Refining a minibinder against YtxJ

The target is the bacillithiol system redox-active protein YtxJ, from Bacilli.

Target sequence: MIEVSTENEWQEQVSHVMTPYLLFKHSTTCPISAGAYREVVRFDQRGELPIYLVKVIESRPLSLQLADVFHVPHASPQVILMNKGNPVWNTSHGRITEKNLLAAVSSVSNL

Starting binder sequence: SRRLFIYLLFLYMAHIYLLVRLEEEAEREGDEETRRYLELIREDAEESMRSQMREGEEEAPEEVRRIYEAFMEFLRRR

The predicted pose of the binder on its target:
């Protein structure tokens, strides 16, 4: 996983990526979200595609800006699948599982 | 599961309640940096709790729902 903290970092590292990637919004200060974090870490170990982490408290301006730009309502924890610079799928909370992530990514990777 | 959903809901409410009290303590001490940080954590936790209630496939029992609604009223009125 690659952490992105600022708008400049996002513009430099991510905004130009046209191949599939996952955007993971996570709260490190809420232990209730630890299950989703573990599921995303397990999925990342598969090496299917890049996963960019945005910490929703520490990097809140970026986190909210991305929700506005992509028109995906903010949630935490939340995973957004991006393809060709556009959100094509998202999920949140207890639905963030390795199985659901694999299913979503597999549907896009076959293109 | 329904039981895990209920458990997590009460954890959210307890977590948020504690954050409210810590914010009040930081305010009384004049520690604006800490108060601001706690406010951000609390606001995010509140949004997460509401989102989970809205998007969850599990229904809370009537008694639990009433406790949740009373807690939401507490948050609104403070």
């Amino acid at each position: 996983m690659i952490e992105v903290s600022t708008e400049n970092e996002w513009q430099e590292q991510v905004s130009h990526v046209m191949t599939p990637y996952l955007l993971f919004k996570h709260s490190t200060t809420c232990p209730i979200s630890a299950g989703a974090y573990r599921e995303v870490v397990r999925f990342d170990q598969r090496g299917e595609l890049p996963i960019y982490l945005v910490k929703v408290i520490e990097s809140r301006p970026l986190s909210l800006q991305l929700a506005d730009v992509f028109h995906v309502p903010h949630a935490s924890p939340q995973v957004i699948l991006m393809n060709k610079g556009n959100p094509v799928w998202n999920t949140s909370h207890g639905r963030i599982t390795e199985k659901n992530l694999l299913a979503a990514v597999s549907s896009v990777s076959n293109l | 599961s329904r039981r895990l959903f209920i458990y997590l809901l009460f954890l959210y409410m307890a977590h948020i309640y504690l954050l409210v009290r810590l914010e009040e303590e930081a305010e009384r001490e004049g520690d604006e940096e800490t108060r601001r940080y706690l406010e951000l954590i609390r606001e995010d936790a509140e949004e997460s709790m509401r989102s989970q209630m809205r998007e969850g496939e599990e229904e809370a029992p009537e008694e639990v729902r009433r406790i949740y609604e009373a807690f939401m009223e507490f948050l609104r009125r403070r």

All structures and binding effects described here are predicted by computation, and none has been measured in the laboratory.

The first candidate carries Q52F, in the binder's second helix, and ranks about the same as the starting design. Glutamine and phenylalanine both rest against the target's H93, so the ring finds no new partner. Nearby, binder D44 trades a salt bridge with target R60 for a hydrogen bond to target S27. The starting design remains the template, the best design so far and the one that receives the next substitutions.

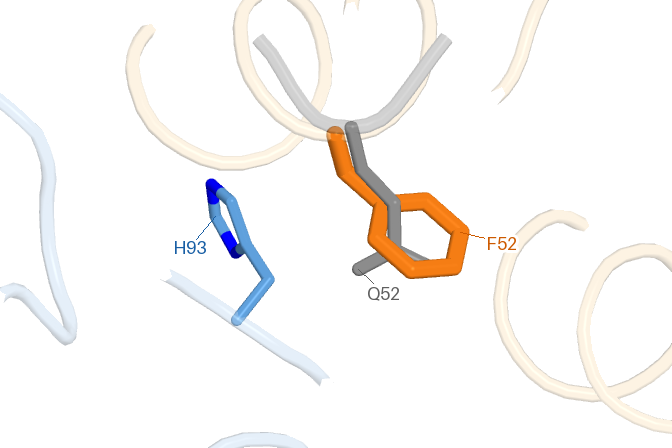
Q52F beside target H93, with the old side chain in gray, the new one in orange and the target's residues in blue. These views use one predicted model apiece and draw its polar contacts as dashes; some don't hold up in repeat predictions, and the text doesn't count them.

H15Y/D44E, with a substitution in each of the first two helices, ranks better. H15 touched only the target's I32, whereas tyrosine lies along C30, P31 and I32 and hydrogen-bonds to the backbone of T29. D44 met the target's I57 and R60, while the longer glutamate fits against V56, I57 and H74 and hydrogen-bonds to H74. Both side chains reach more of the target, but their shares of the gain cannot be separated. This candidate becomes the template.

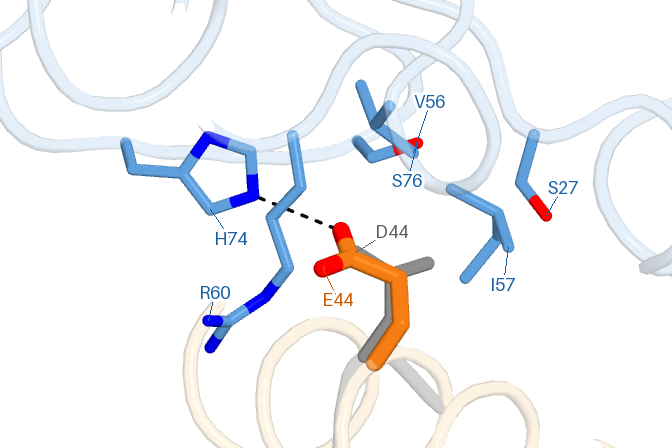
D44E among target residues S27, V56, I57, R60, H74 and S76.

Q52F, tried on this new template, is predicted to bind more tightly and is kept. Q52 lay against the target's H93 and hydrogen-bonded to it. Phenylalanine keeps the packing and makes a hydrogen bond through its own backbone, while binder E47 gains a salt bridge with target R60. The same substitution made no difference earlier, so its value seems to depend on how the rest of the binder seats the ring.

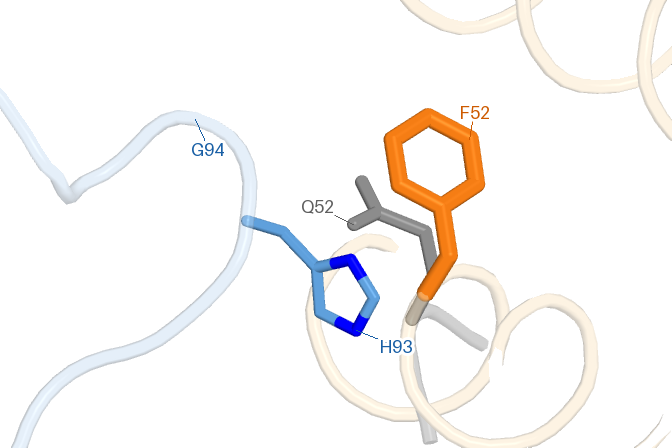
Q52F near target H93 and G94.

Y12Q, in the first helix, brings a predicted gain. Tyrosine simply leaned on the target's I32, but glutamine both touches that residue and hydrogen-bonds to its backbone. A slim, neutral amide probably suits a spot where a polar backbone group lies beside a hydrophobic side chain. Binder L11 also settles against target P31, and binder Y15 now bonds to target T29 itself instead of its backbone. Q12 joins the template.

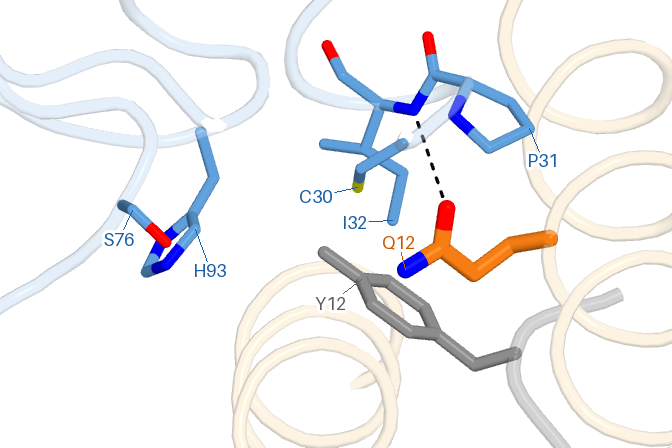
Y12Q with target C30, P31, I32, S76 and H93.

With Q12K, the binder ranks far worse. Lysine still touches the target's I32, but the backbone hydrogen bond disappears and the binder shifts, undoing the new contacts of its L11 and Y15. A long, flexible side chain is evidently not enough, which suggests that the amide itself matters. The template keeps Q12.

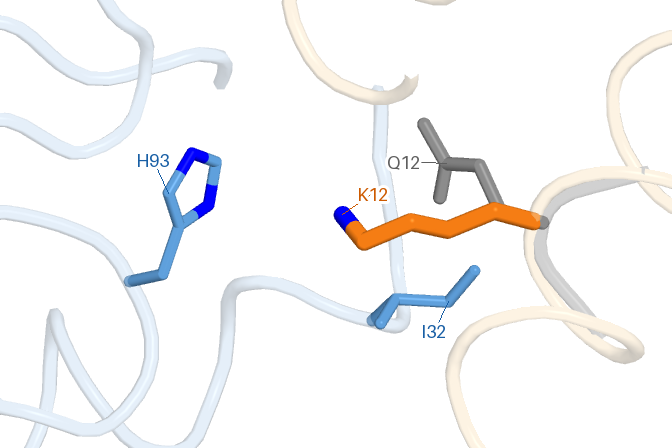
Q12K near target I32 and H93, with the old binder laid onto the new pose.

S48H, in the second helix, gives a large predicted loss and is dropped. Serine hydrogen-bonded to the backbone of the target's S76. Histidine gives this up to lie against the target's C30 and I32, and binder F52 and E55 lose contacts with target G94 and H93. The likely lesson is that a small hydroxyl fits where the two backbones come close, and a ring crowds the space.

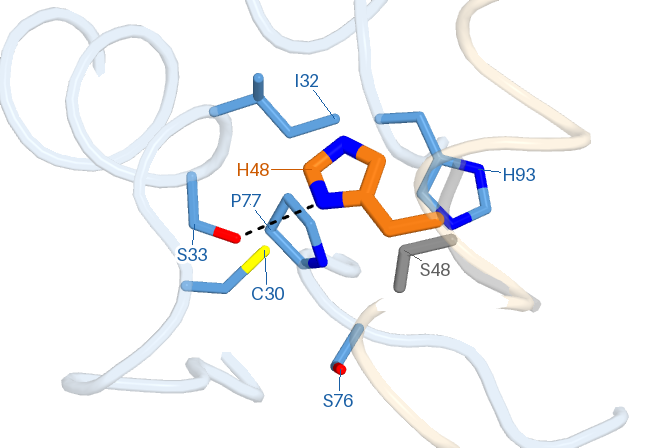
S48H among target C30, I32, S33, S76, P77 and H93.

The candidate L8Y/F52V is much less likely to bind, by the model. In the first helix, L8 only grazed the target, and tyrosine extends to its I32, H93 and G94. The template's F52 has by now settled against target I32 and G94, but the smaller valine meets only H93. The binder moves, and its Q12 loses the backbone bond to target I32. Either substitution could be responsible, and neither is kept.

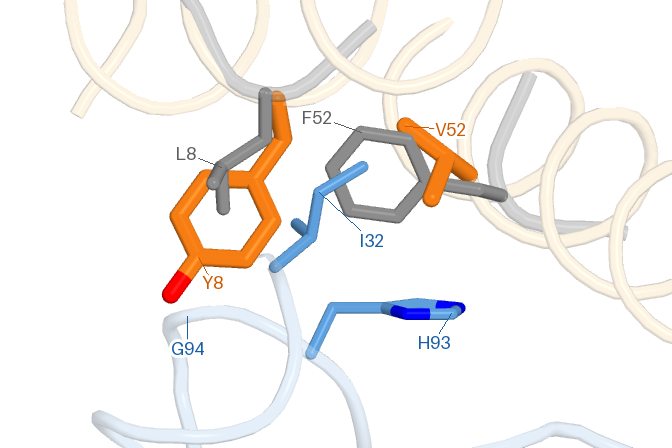
L8Y/F52V with target I32, H93 and G94, the old binder laid onto the new pose.

Y15I ranks far below the template. Tyrosine spanned the target's T29, C30 and P31 and hydrogen-bonded to T29, while isoleucine reaches only P31. The pose changes, and binder L11 and Q12 lose contacts as well. A short, branched hydrocarbon apparently cannot replace a flat ring with a polar tip, so Y15 stays.

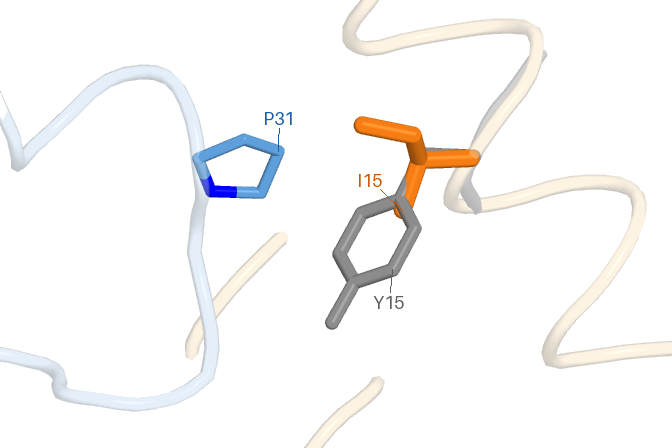
Y15I next to target P31, with the old binder laid onto the new pose.

E44L/S51N, both in the second helix, is predicted to bind far more weakly and is discarded. The model cannot place this candidate reliably, so only the old contacts offer clues. In the template, E44 forms a salt bridge with the target's R60 and hydrogen bonds with H74 and S76, while S51 just touches target H93. Leucine can make none of those polar bonds, which makes it the likelier cause, although the pair does not prove it.

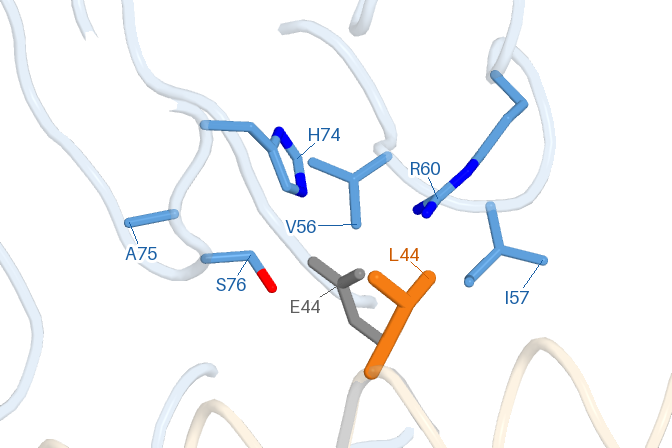
E44L near target V56, I57, R60, H74, A75 and S76, with the variant laid onto the earlier design's pose.

L4R, near the start of the first helix, ranks better. Leucine had no lasting contact with the target, but arginine is long enough to hydrogen-bond to the backbone of its G35. The new positive charge also comes close to the target's R38, a possible repulsion that the added bond seems to outweigh. R4 is carried forward.

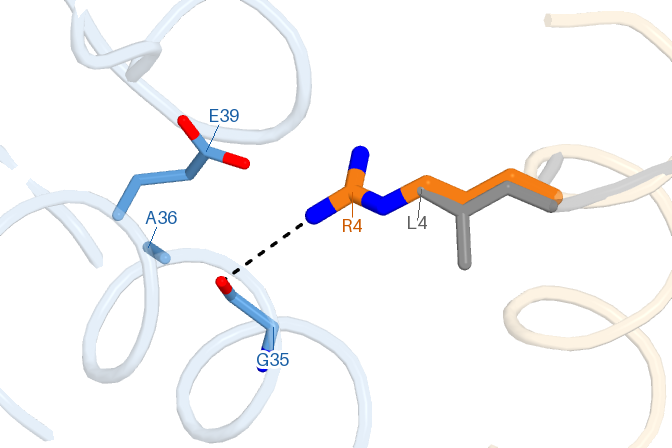
L4R with target G35, A36 and E39.

Y15W/E44K produces a large predicted loss, and the template stands. Once more there is no dependable pose to inspect. Tryptophan is bulkier than Y15 and lacks its hydroxyl for bonding to the target's T29, while lysine puts a positive charge where E44 paired with target R60. Both are plausible causes, and this candidate cannot tell them apart.

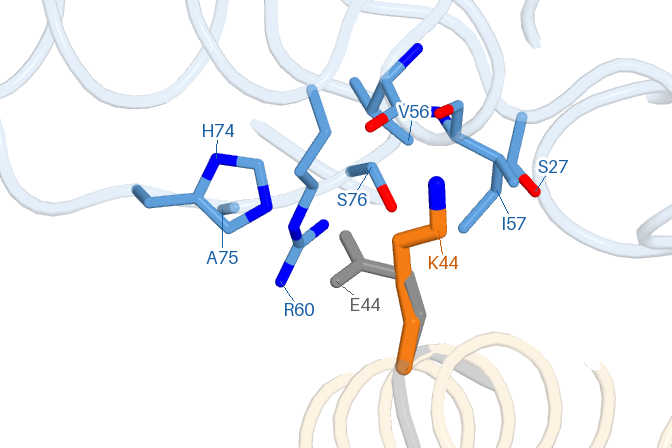
E44K near target S27, V56, I57, R60, H74, A75 and S76, with the variant laid onto the earlier design's pose.

The second-helix pair L40E/F52H also ranks far worse and is set aside. L40 rested against the target's I57 and R60, and glutamate holds neither, despite its charge complementing arginine. Histidine at 52 leaves target I32 and G94 for H93. The binder shifts, and its R4 and Q12 lose their bonds to the target backbone. Both substitutions make hydrophobic contact residues more polar, so the cost may be shared.

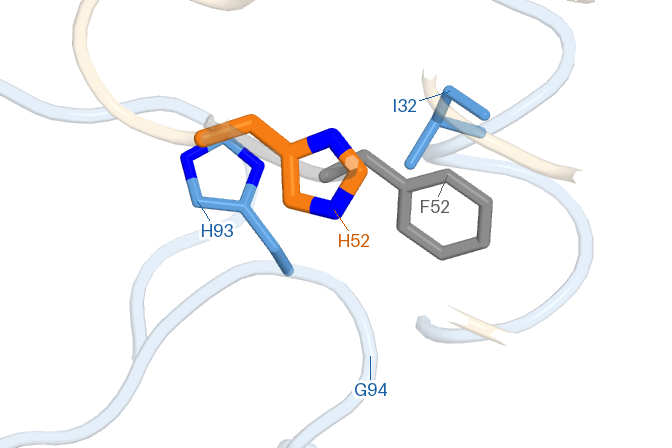
F52H with target I32, H93 and G94.

F52S alone is far less likely to bind, by the model. Serine touches the target's H93 and bonds to it through the binder backbone, but cannot cover I32 and G94 as the ring did. Binder R4, L11 and Q12 all lose contacts, suggesting that F52 helps to position the first helix too. Phenylalanine is retained.

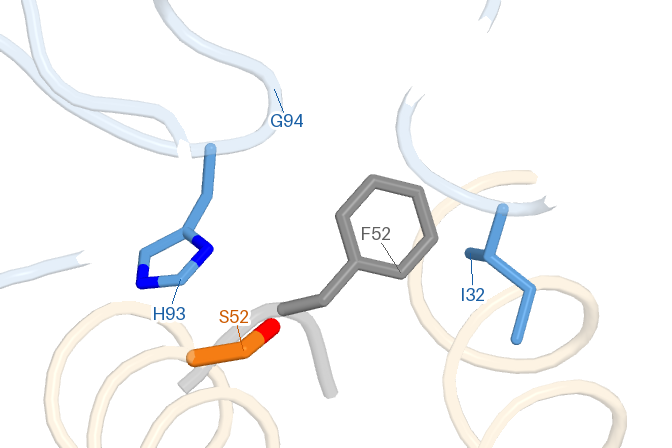
F52S with target I32, H93 and G94.

T34V, in the second helix, leaves the ranking essentially unchanged. Neither threonine nor the similarly sized valine keeps in contact with the target, so replacing a hydroxyl with a methyl has little to act on. The template keeps T34.

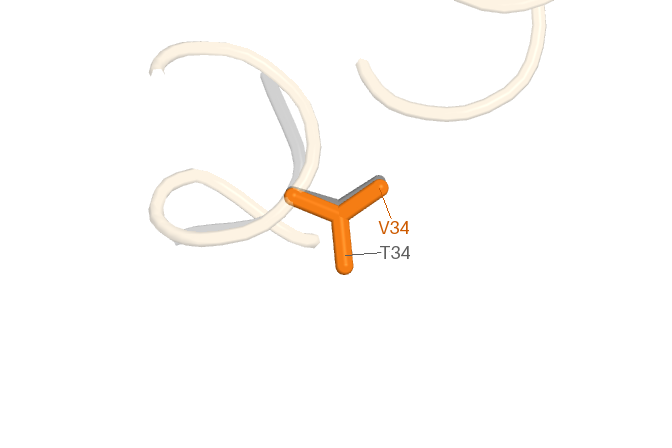
T34V, with no target residue close enough to be drawn.

For F52L, the result is a large predicted loss. Like serine, leucine contacts the target's H93 and bonds to it through the backbone, but gives up I32 and G94. Binder Q12 loses its backbone bond, and binder R4 moves from target G35 to G94. Hydrophobicity alone therefore seems insufficient, and the broad phenyl ring stays in the template.

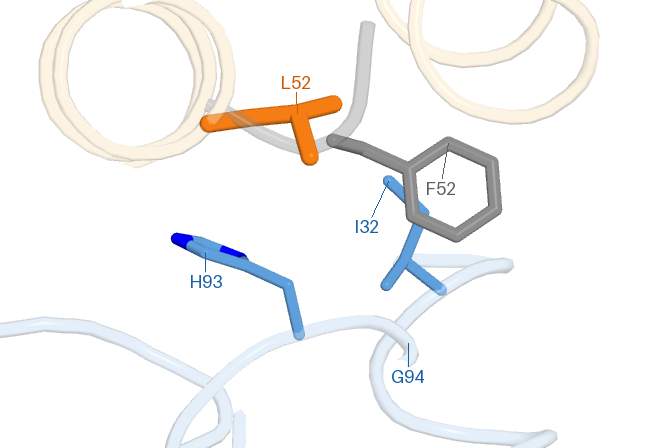
F52L with target I32, H93 and G94.

M49K/E55D, in the second helix, is predicted to bind much more weakly and is not kept. Methionine and lysine alike only brush the target's I32. E55 hydrogen-bonded to the target's H93 and the backbone of G94, lay against H93 and R95, and formed a salt bridge with R95. The shorter aspartate keeps only the salt bridge. Lost reach is the visible explanation, though a lysine near hydrophobic I32 may also contribute.

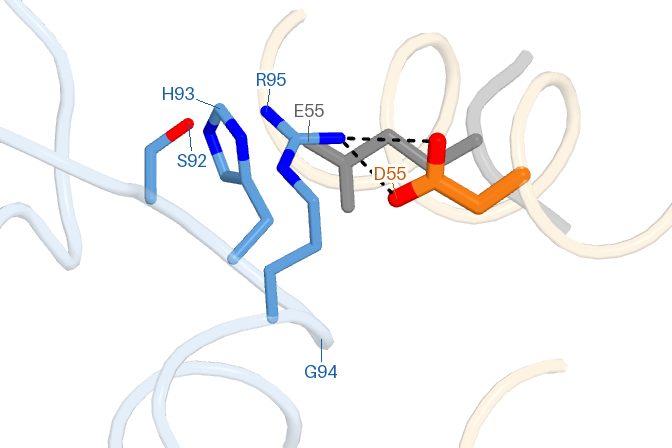
E55D with target S92, H93, G94 and R95.

E47A/S51D, in the same helix, ranks better and becomes the template. Position 47 has no stable target contact before or after, and aspartate at 51 touches the target's H93 as serine did. Binder F52 adds a contact with H93, and binder E55 exchanges its bond to the backbone of target G94 for one to S92. These modest changes do not clearly explain the gain or assign it to either substitution.

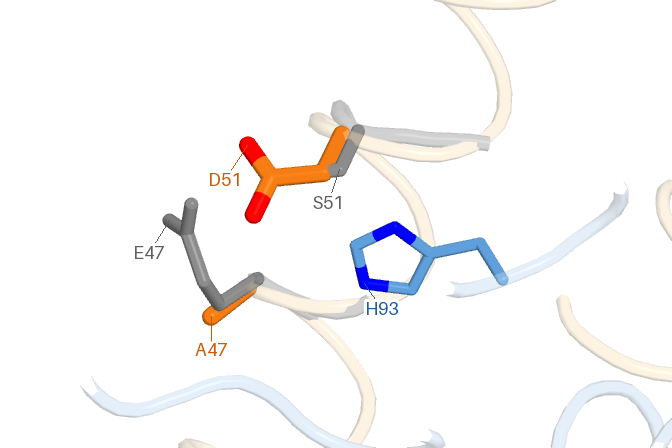
S51D and E47A, shown with target H93.

I41L/E55Y ranks worse, so the template is unchanged. In the second helix, leucine at 41 meets the target's I57 just as isoleucine did. Tyrosine at 55 lies against target R95 but loses glutamate's salt bridge to it, along with the hydrogen bonds to S92 and H93. The missing carboxylate is the more probable cause, although the substitutions arrive together.

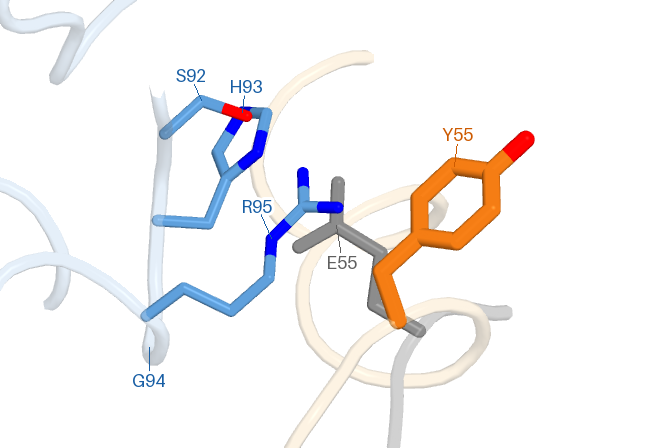
E55Y with target S92, H93, G94 and R95.

Q12Y, which restores the starting residue, ranks far worse and is rejected. Tyrosine touches the target's I32 without bonding to its backbone, and binder R4, L11 and Y15 lose contacts with target G35, P31 and T29. As with lysine, the effect spreads along the first helix, supporting the idea that glutamine holds it in place.

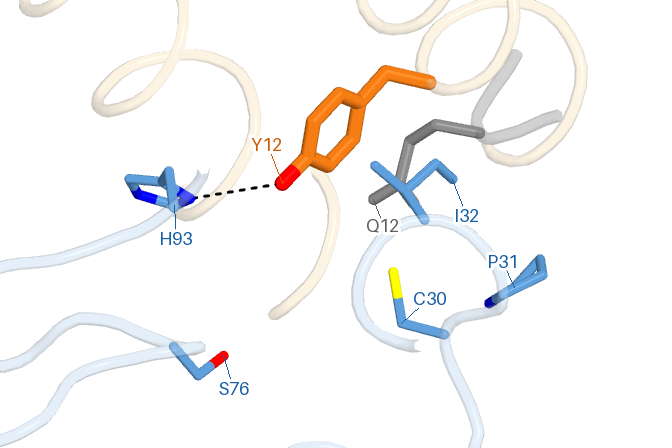
Q12Y with target C30, P31, I32, S76 and H93.

The best design overall is thus the last template, carrying L4R/Y12Q/H15Y/D44E/E47A/S51D/Q52F. It ranks far better than the starting design, and its interface is predicted with confidence.

Final binder sequence: SRRRFIYLLFLQMAYIYLLVRLEEEAEREGDEETRRYLELIREEAEASMRDFMREGEEEAPEEVRRIYEAFMEFLRRR

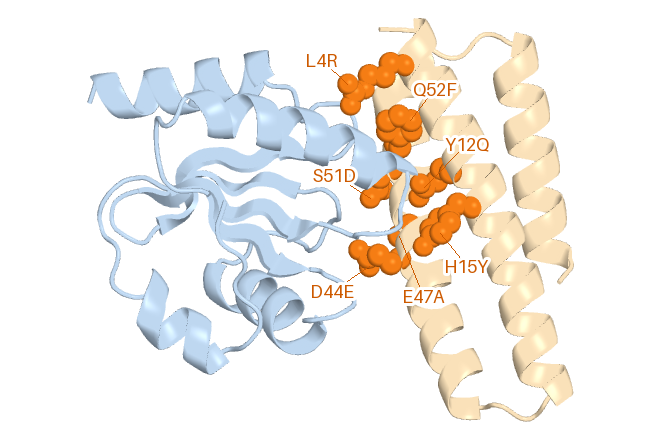
The whole final complex, with the target in pale blue, the binder in pale orange and the side chains that differ from the start as orange spheres.

Against YtxJ, the predictions favor a first helix that combines close packing with well-placed hydrogen bonds. That means arginine at binder position 4, reaching the target's G35 backbone and, in the final model, E39; leucine at 11 against P31; glutamine at 12 for the I32 backbone; and tyrosine at 15 along T29, C30 and P31.

On the second helix, they favor Y37, L40 and I41 around the target's I57, a small serine at 48 for the S76 backbone, and phenylalanine at 52 across I32, H93 and G94. Long acidic side chains suit both ends of this stretch, with E44 engaging target R60, H74 and S76, and E55 engaging S92, H93 and R95. A47 and D51 help as a pair, for unclear reasons.

The clearest things to avoid, by the model, are lysine or tyrosine at 12, isoleucine at 15, histidine at 48 and smaller replacements for F52. Replacing E44 or E55 also looks costly, though that evidence comes only from paired substitutions.